# Fitting a nanobody to a tryptophan and arginine patch on SdhE

How can one binding surface cover a bulky aromatic ring while satisfying the charged groups beside it? That is the problem at this site on the FAD assembly factor SdhE from Cardiobacteriaceae, where a helix presents a tryptophan near two loop arginines and an aspartate.

Target sequence: MNPRLAWLSRRGIKELDIVLQSYLQDDYADAPPAEQQAFASLLEYQDPDILDRLFHGVEDSNAQIAALVVRLRGR

Starting nanobody: EVQLVESGGGLVKPGGSLRLSCAASGRSISTANLAWFRQAPGKEREFVSAIFWDGETLYADSVKGRFTISRDNAKNSLYLQMNSLRAEDTAVYYCAAHVVLSSGGTLYSRIYWGQGTLVTVSS

All structures here are models, and the effects on binding are computed estimates that no experiment has tested. Residues are numbered sequentially along each chain, without an antibody numbering scheme.

At the start, binder A35, F37, F47, A50, F52, A96 and H98 surround target W7, while binder D54 and E56 form salt bridges with target R10. Each design adds binder mutations to the best design so far, and they carry forward only if the prediction improves.

## 1. F52V

F52, in CDR2, rests against target W7 and R10. What should we expect from F52V? Probably diminished binding.

The variant has no reliably modeled pose. Valine is likely too short to replace a ring that spans both target side chains.

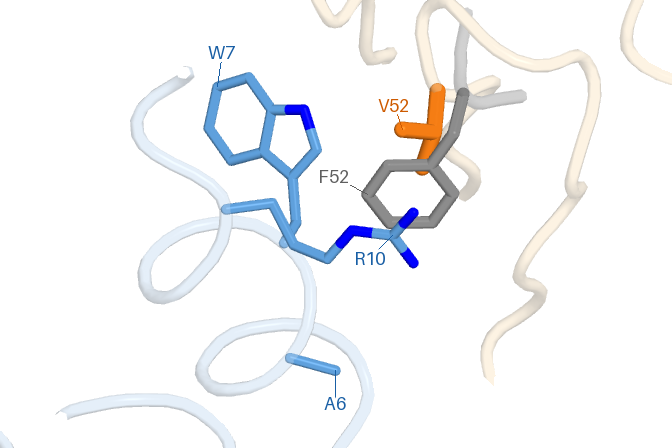
F52V beside target A6, W7 and R10, with the old side chain gray, the new one orange and the target residues blue. Dashes in these pictures mark polar contacts in a single prediction; only those that persist from model to model count as bonds in the text.

## 2. H98W

H98, in CDR3, lies against target W7 and R11. Does H98W improve binding? Yes, an improvement is predicted, and the mutation is kept.

W98 retains both contacts and reaches target L8, so the larger ring may cover more nonpolar surface. Binder V100 also gains contact with target I13, while binder Y108 loses its packing against target P48.

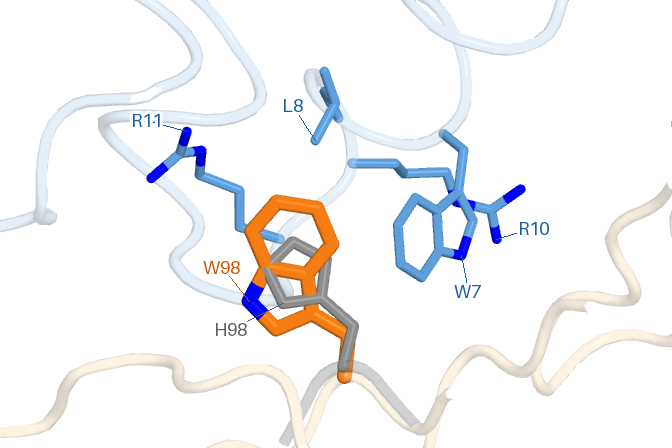
H98W beside target W7, L8, R10 and R11.

## 3. L58F/S109N

Binder L58 touches target P3. Binder S109 rests against target R11 and hydrogen-bonds to target D47 through both backbone and side chain. Does L58F/S109N make the binder less sticky? Yes, much less, by prediction.

No dependable pose emerges. Asparagine may disturb the serine's hydrogen bonds, or phenylalanine may crowd the helix, but the two effects cannot be separated.

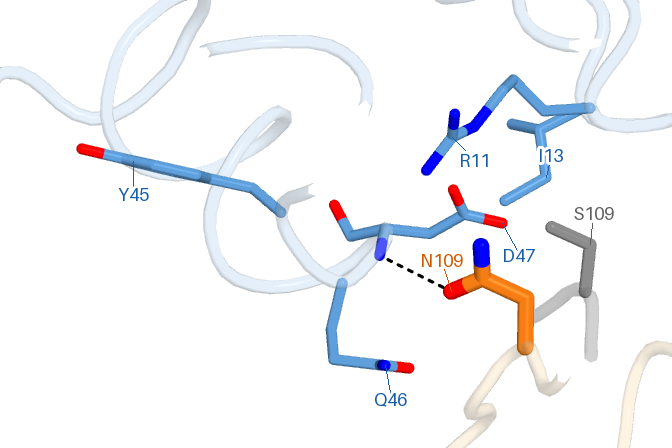
S109N beside target R11, I13, Y45, Q46 and D47.

## 4. A50F

The methyl group of binder A50 meets target W7. Does A50F raise binding? It doesn't; predicted binding falls sharply.

The binder cannot be placed with confidence. Alanine probably leaves room for the target's tryptophan that a phenyl ring would take away.

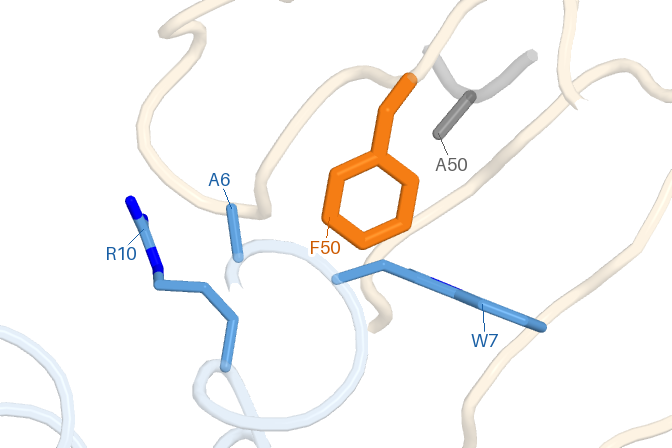
A50F beside target A6, W7 and R10.

## 5. Y108W/R110E

In CDR3, Y108 only grazes target I13 and D47, and R110 has no lasting target contact. Which way does Y108W/R110E move predicted binding? Upward, and both mutations join H98W in the best design so far.

W108 settles against target D47 and P48, E110 brushes target Q46, and binder S109 gains a hydrogen bond to the backbone of target R11. Broader packing could help, as could less positive charge near the target's arginines.

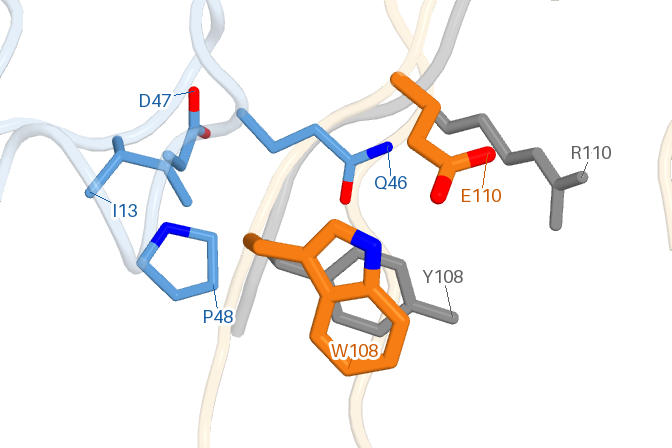
Y108W/R110E beside target I13, Q46, D47 and P48.

## 6. L107R

Binder L107 makes only glancing contact with target I13. What is the expected outcome of L107R? Probably greatly diminished binding.

R107 actually packs against target I13, so the contacts do not explain the loss.

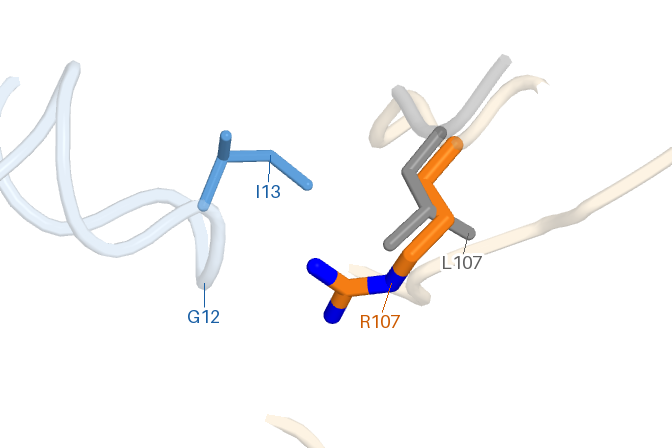
L107R beside target G12 and I13.

## 7. W98H/W108Y

Binder W98 now contacts target W7, L8 and R11 and hydrogen-bonds to the W7 backbone, while binder W108 covers target D47 and P48. Is restoring the starting residues with W98H/W108Y an improvement? No, it is a large predicted regression.

H98 keeps only its packing against target W7 and R11, and Y108 keeps only target P48. Binder S109 loses its bond to the target R11 backbone. The two tryptophans together appear to fill this surface better than the smaller rings.

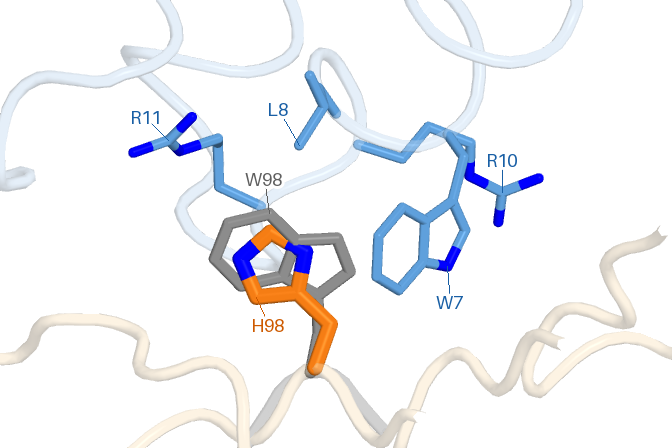
W98H beside target W7, L8, R10 and R11.

## 8. W98R/L107R

Binder W98 spans target W7, L8 and R11, and binder L107 skims target I13. Does the binder become less sticky with W98R/L107R? No, it is predicted to become stickier. The best design so far now carries R98, R107, W108 and E110.

R98 lies along target W7 and R11, close to the latter's like charge, and R107 grazes target G12 and I13. Binder S109 stops packing against target R11.

This design differs from design 6 only at position 98, so with R107 present, arginine there is strongly favored over tryptophan. Arginine can stack on aromatic rings, but the contacts do not reveal why this pairing helps.

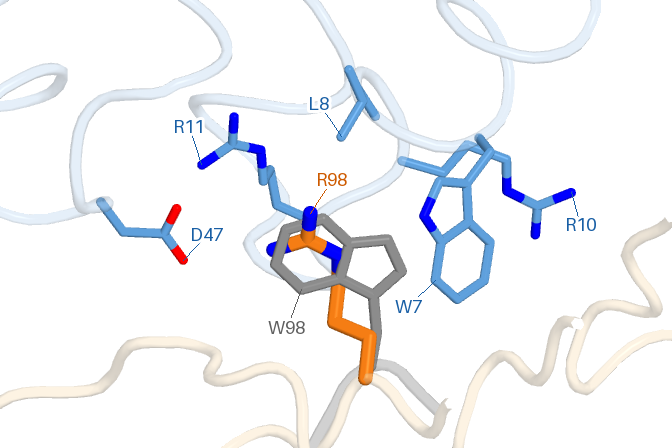
W98R beside target W7, L8, R10, R11 and D47.

## 9. S102T/I111V

Binder S102 has no persistent target contact, and binder I111 just reaches target W7. Does S102T/I111V raise binding? It doesn't; predicted binding is flat, and neither mutation is kept.

Neither new residue holds a target contact, suggesting that these conservative changes fall outside the main interface.

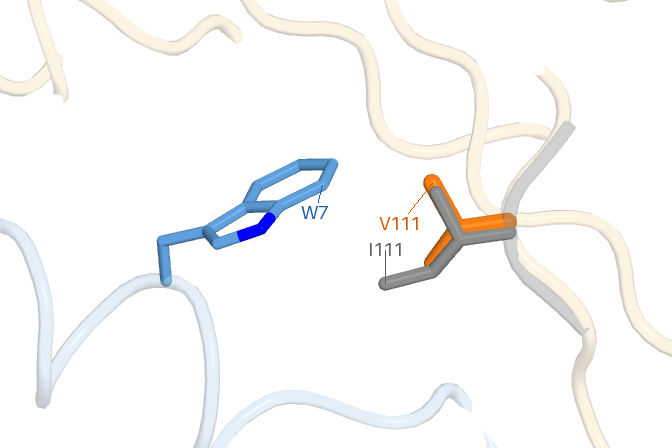
I111V beside target W7.

## 10. R107K/I111T

Binder R107 lightly touches target G12 and I13, as binder I111 does target W7. In which direction does R107K/I111T shift computed binding? Downward.

K107 grazes only target I13, and T111 has no stable contact. Binder R98 gains hydrogen bonds to the backbones of target W7 and R10, while binder S109 loses its bond to target R11. The loop may be settling less favorably despite the new bonds.

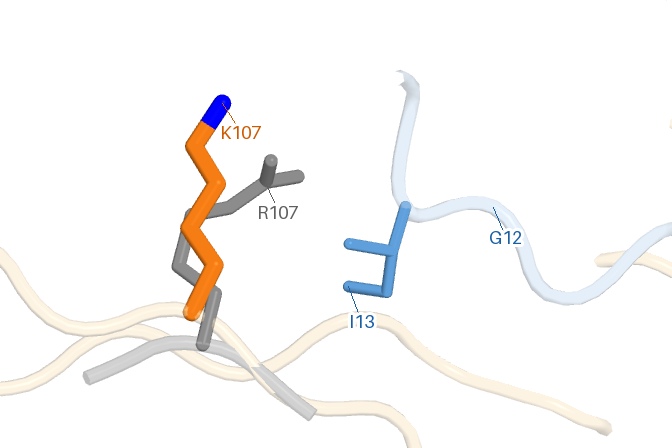
R107K beside target G12 and I13.

## 11. S102T

Binder S102 sits clear of the target. Does S102T alone improve binding? No; predicted binding is neither better nor worse, so serine stays.

Threonine also finds no partner. Comparison with design 9 suggests that I111V is roughly neutral too.

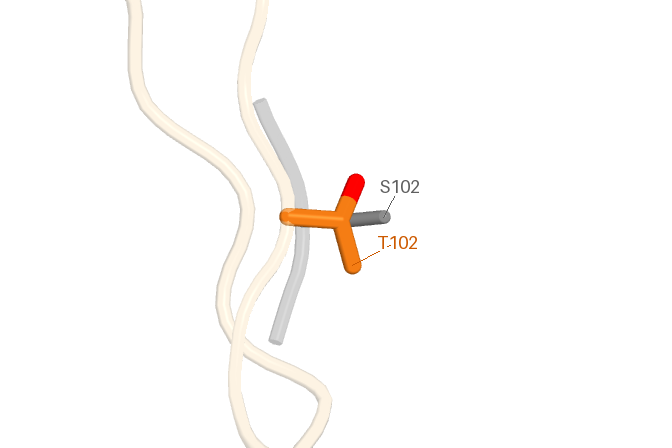
S102T, with no target residue close enough to be drawn.

## 12. N33V/I111W

N33, in CDR1, touches target W7 and hydrogen-bonds to the backbone of target R10. Binder I111 brushes the same tryptophan. What should N33V/I111W do to binding? Probably weaken it greatly.

Modeling yields no trustworthy pose. Valine's side chain cannot make asparagine's hydrogen bond, and W111 may add too much bulk; either could be responsible.

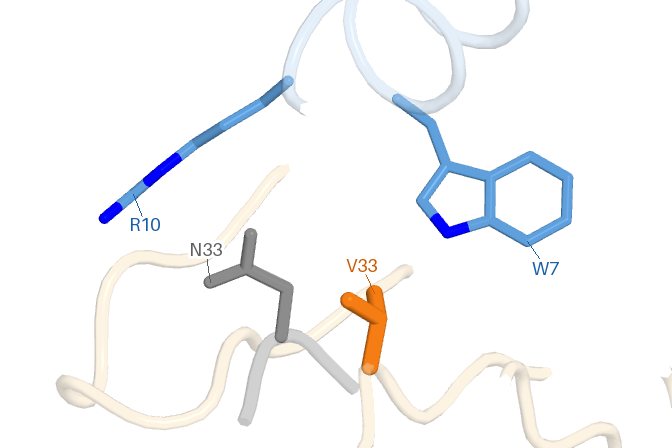
N33V beside target W7 and R10.

## 13. L58W/S109K

Binder L58 rests on target P3 and A6, while binder S109 hydrogen-bonds to target D47 and the target R11 backbone. Is the binder less sticky with L58W/S109K? Yes, it is expected to be far less so.

The pose is uncertain. As in design 3, both positions grow, which suggests that at least one has little room to spare.

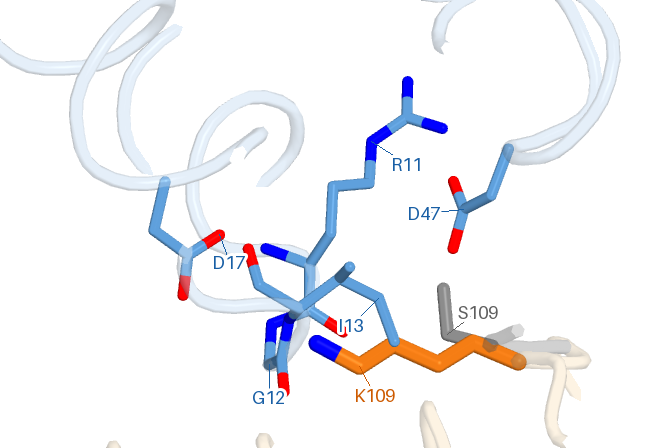
S109K, with the variant laid onto the earlier design's pose, beside target R11, G12, I13, D17 and D47.

## 14. R98D

Binder R98 contacts target W7 and R11, placing two positive charges close together. Does R98D raise binding? It doesn't; it lowers predicted binding steeply.

No convincing pose is found. Histidine, tryptophan and arginine all offer a broad, flat group to the target's tryptophan. Short aspartate probably gives up that packing, and its opposite charge does not appear to compensate.

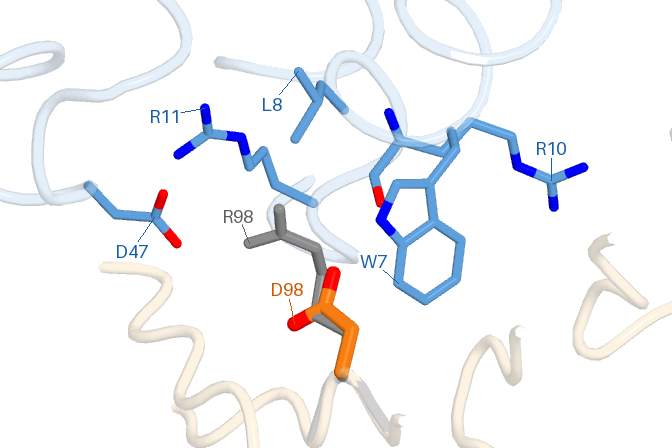
R98D, with the variant laid onto the earlier design's pose, beside target W7, L8, R10, R11 and D47.

## 15. N33W

Binder N33 bridges target W7 and the target R10 backbone. Where does N33W take predicted binding? Far downward.

The binder's placement is unreliable. This single mutation shows that position 33 is sensitive in itself, plausibly because it needs a compact hydrogen-bonding side chain.

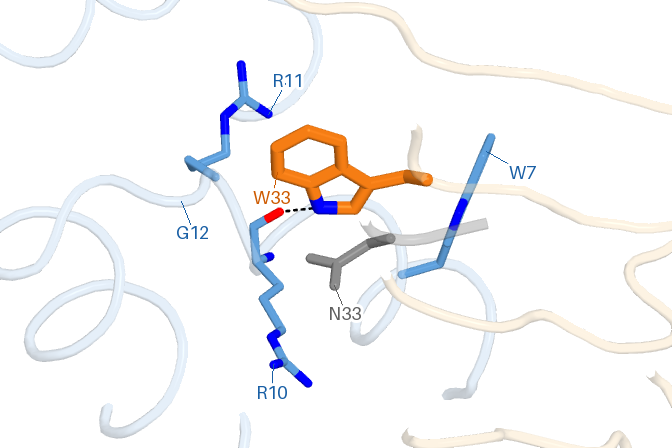
N33W beside target W7, R10, R11 and G12.

## 16. D54L/R107L

Binder D54 forms a salt bridge with target R10, and binder R107 skims target G12 and I13. What outcome should we expect from D54L/R107L? Probably weaker binding.

L54 makes no lasting contact, L107 grazes target I13 and P48, and binder V100 loses its packing against target I13. The missing salt bridge is a plausible cause, though separating R107 from R98 may also matter.

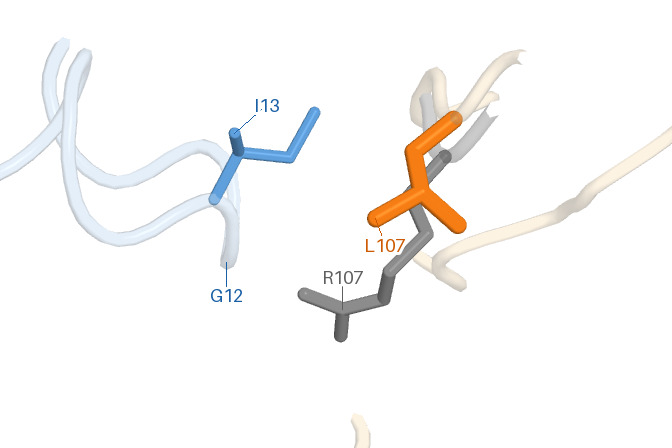
R107L beside target G12 and I13.

## 17. Y59W

Y59, in CDR2, only just meets target P3. Is Y59W an improvement? No; modeled binding is about the same, and tyrosine stays.

W59 makes the same faint contact, so the larger ring seems to find no additional target surface.

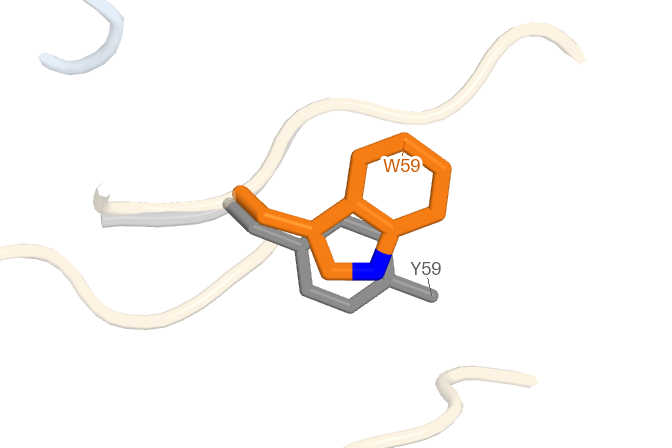
Y59W, with no target residue close enough to be drawn.

## 18. Y59R

Binder Y59 still brushes target P3. Does adding a charge with Y59R make the binder less sticky? No, it is predicted to be about equally sticky, and the mutation is not kept.

R59 also brushes target P3. Similar results for such different side chains suggest a peripheral position.

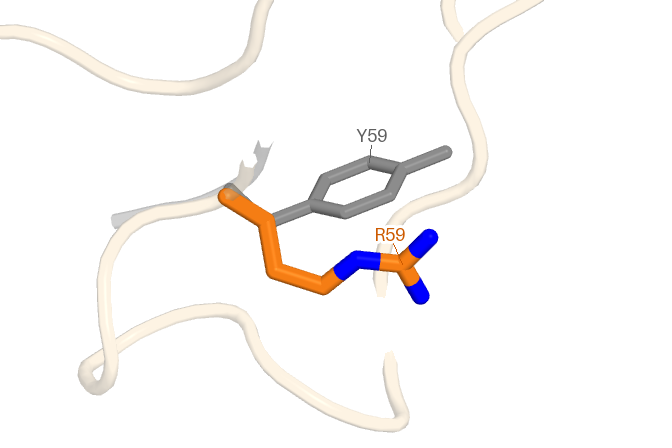
Y59R, with no target residue near enough to appear.

## 19. W108Y/S109H

Binder W108 leans on target P48, and binder S109 hydrogen-bonds to target R11 and D47. Which way does W108Y/S109H move expected binding? Sharply downward.

Both new residues engage target Q46 instead, with H109 hydrogen-bonding to it. Binder R107 gains a bond to the target R11 backbone and a salt bridge with target D47, while binder V100 leaves target G12 and I13. CDR3 seems to shift into a poorer arrangement, though neither mutation can be singled out.

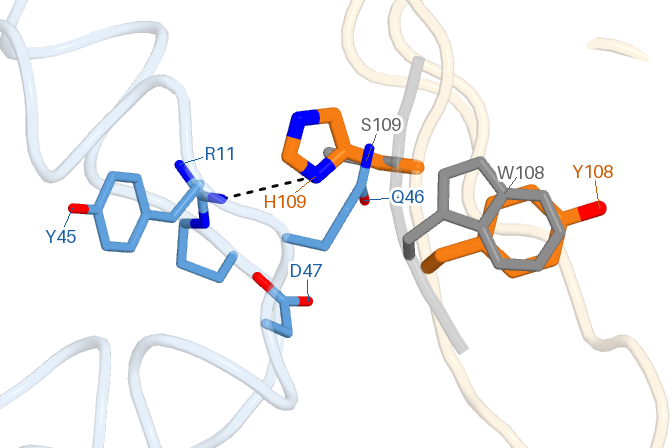
W108Y/S109H, with the old binder laid onto the new pose, beside target R11, Y45, Q46 and D47.

## What does this target want from a binder?

The best overall is design 8, which carries H98R/L107R/Y108W/R110E relative to the start. It is predicted to bind far better than the starting nanobody, with moderate confidence in its modeled interface.

Final sequence: EVQLVESGGGLVKPGGSLRLSCAASGRSISTANLAWFRQAPGKEREFVSAIFWDGETLYADSVKGRFTISRDNAKNSLYLQMNSLRAEDTAVYYCAARVVLSSGGTRWSEIYWGQGTLVTVSS

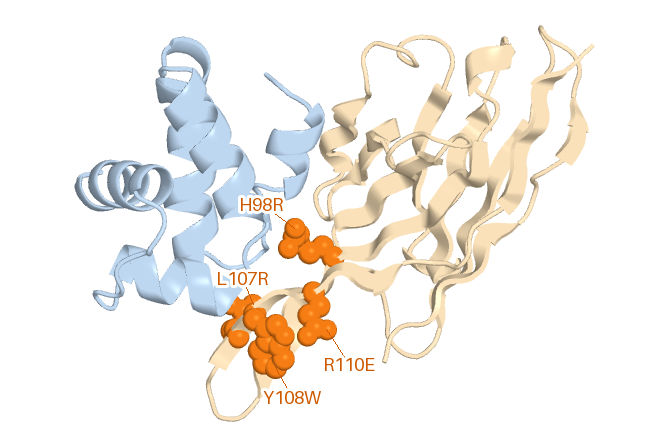
The whole final complex, with the target pale blue, the binder pale orange and the side chains that differ from the start as orange spheres.

The predictions favor a fitted pocket around target W7, lined by aromatic binder residues F37, F47 and F52 and small A35 and A50. Target R10 is met by a compact hydrogen-bonding residue, binder N33, and by the acidic binder pair D54 and E56. Binder L58 covers target P3 and A6.

In CDR3, they favor a large side chain with a flat face at position 98: tryptophan alongside L107 or, better, arginine alongside R107. W108, introduced together with E110, rests on target P48, and V100 covers target G12 and I13. Small, polar S109 links target R11 and D47.

They disfavor bulk at binder positions 33 and 50, shrinking F52, aspartate at 98, R107 alongside W98, and enlarging S109, although that is only tried with other mutations. The changes tried at peripheral positions 59 and 102 offer no predicted gain.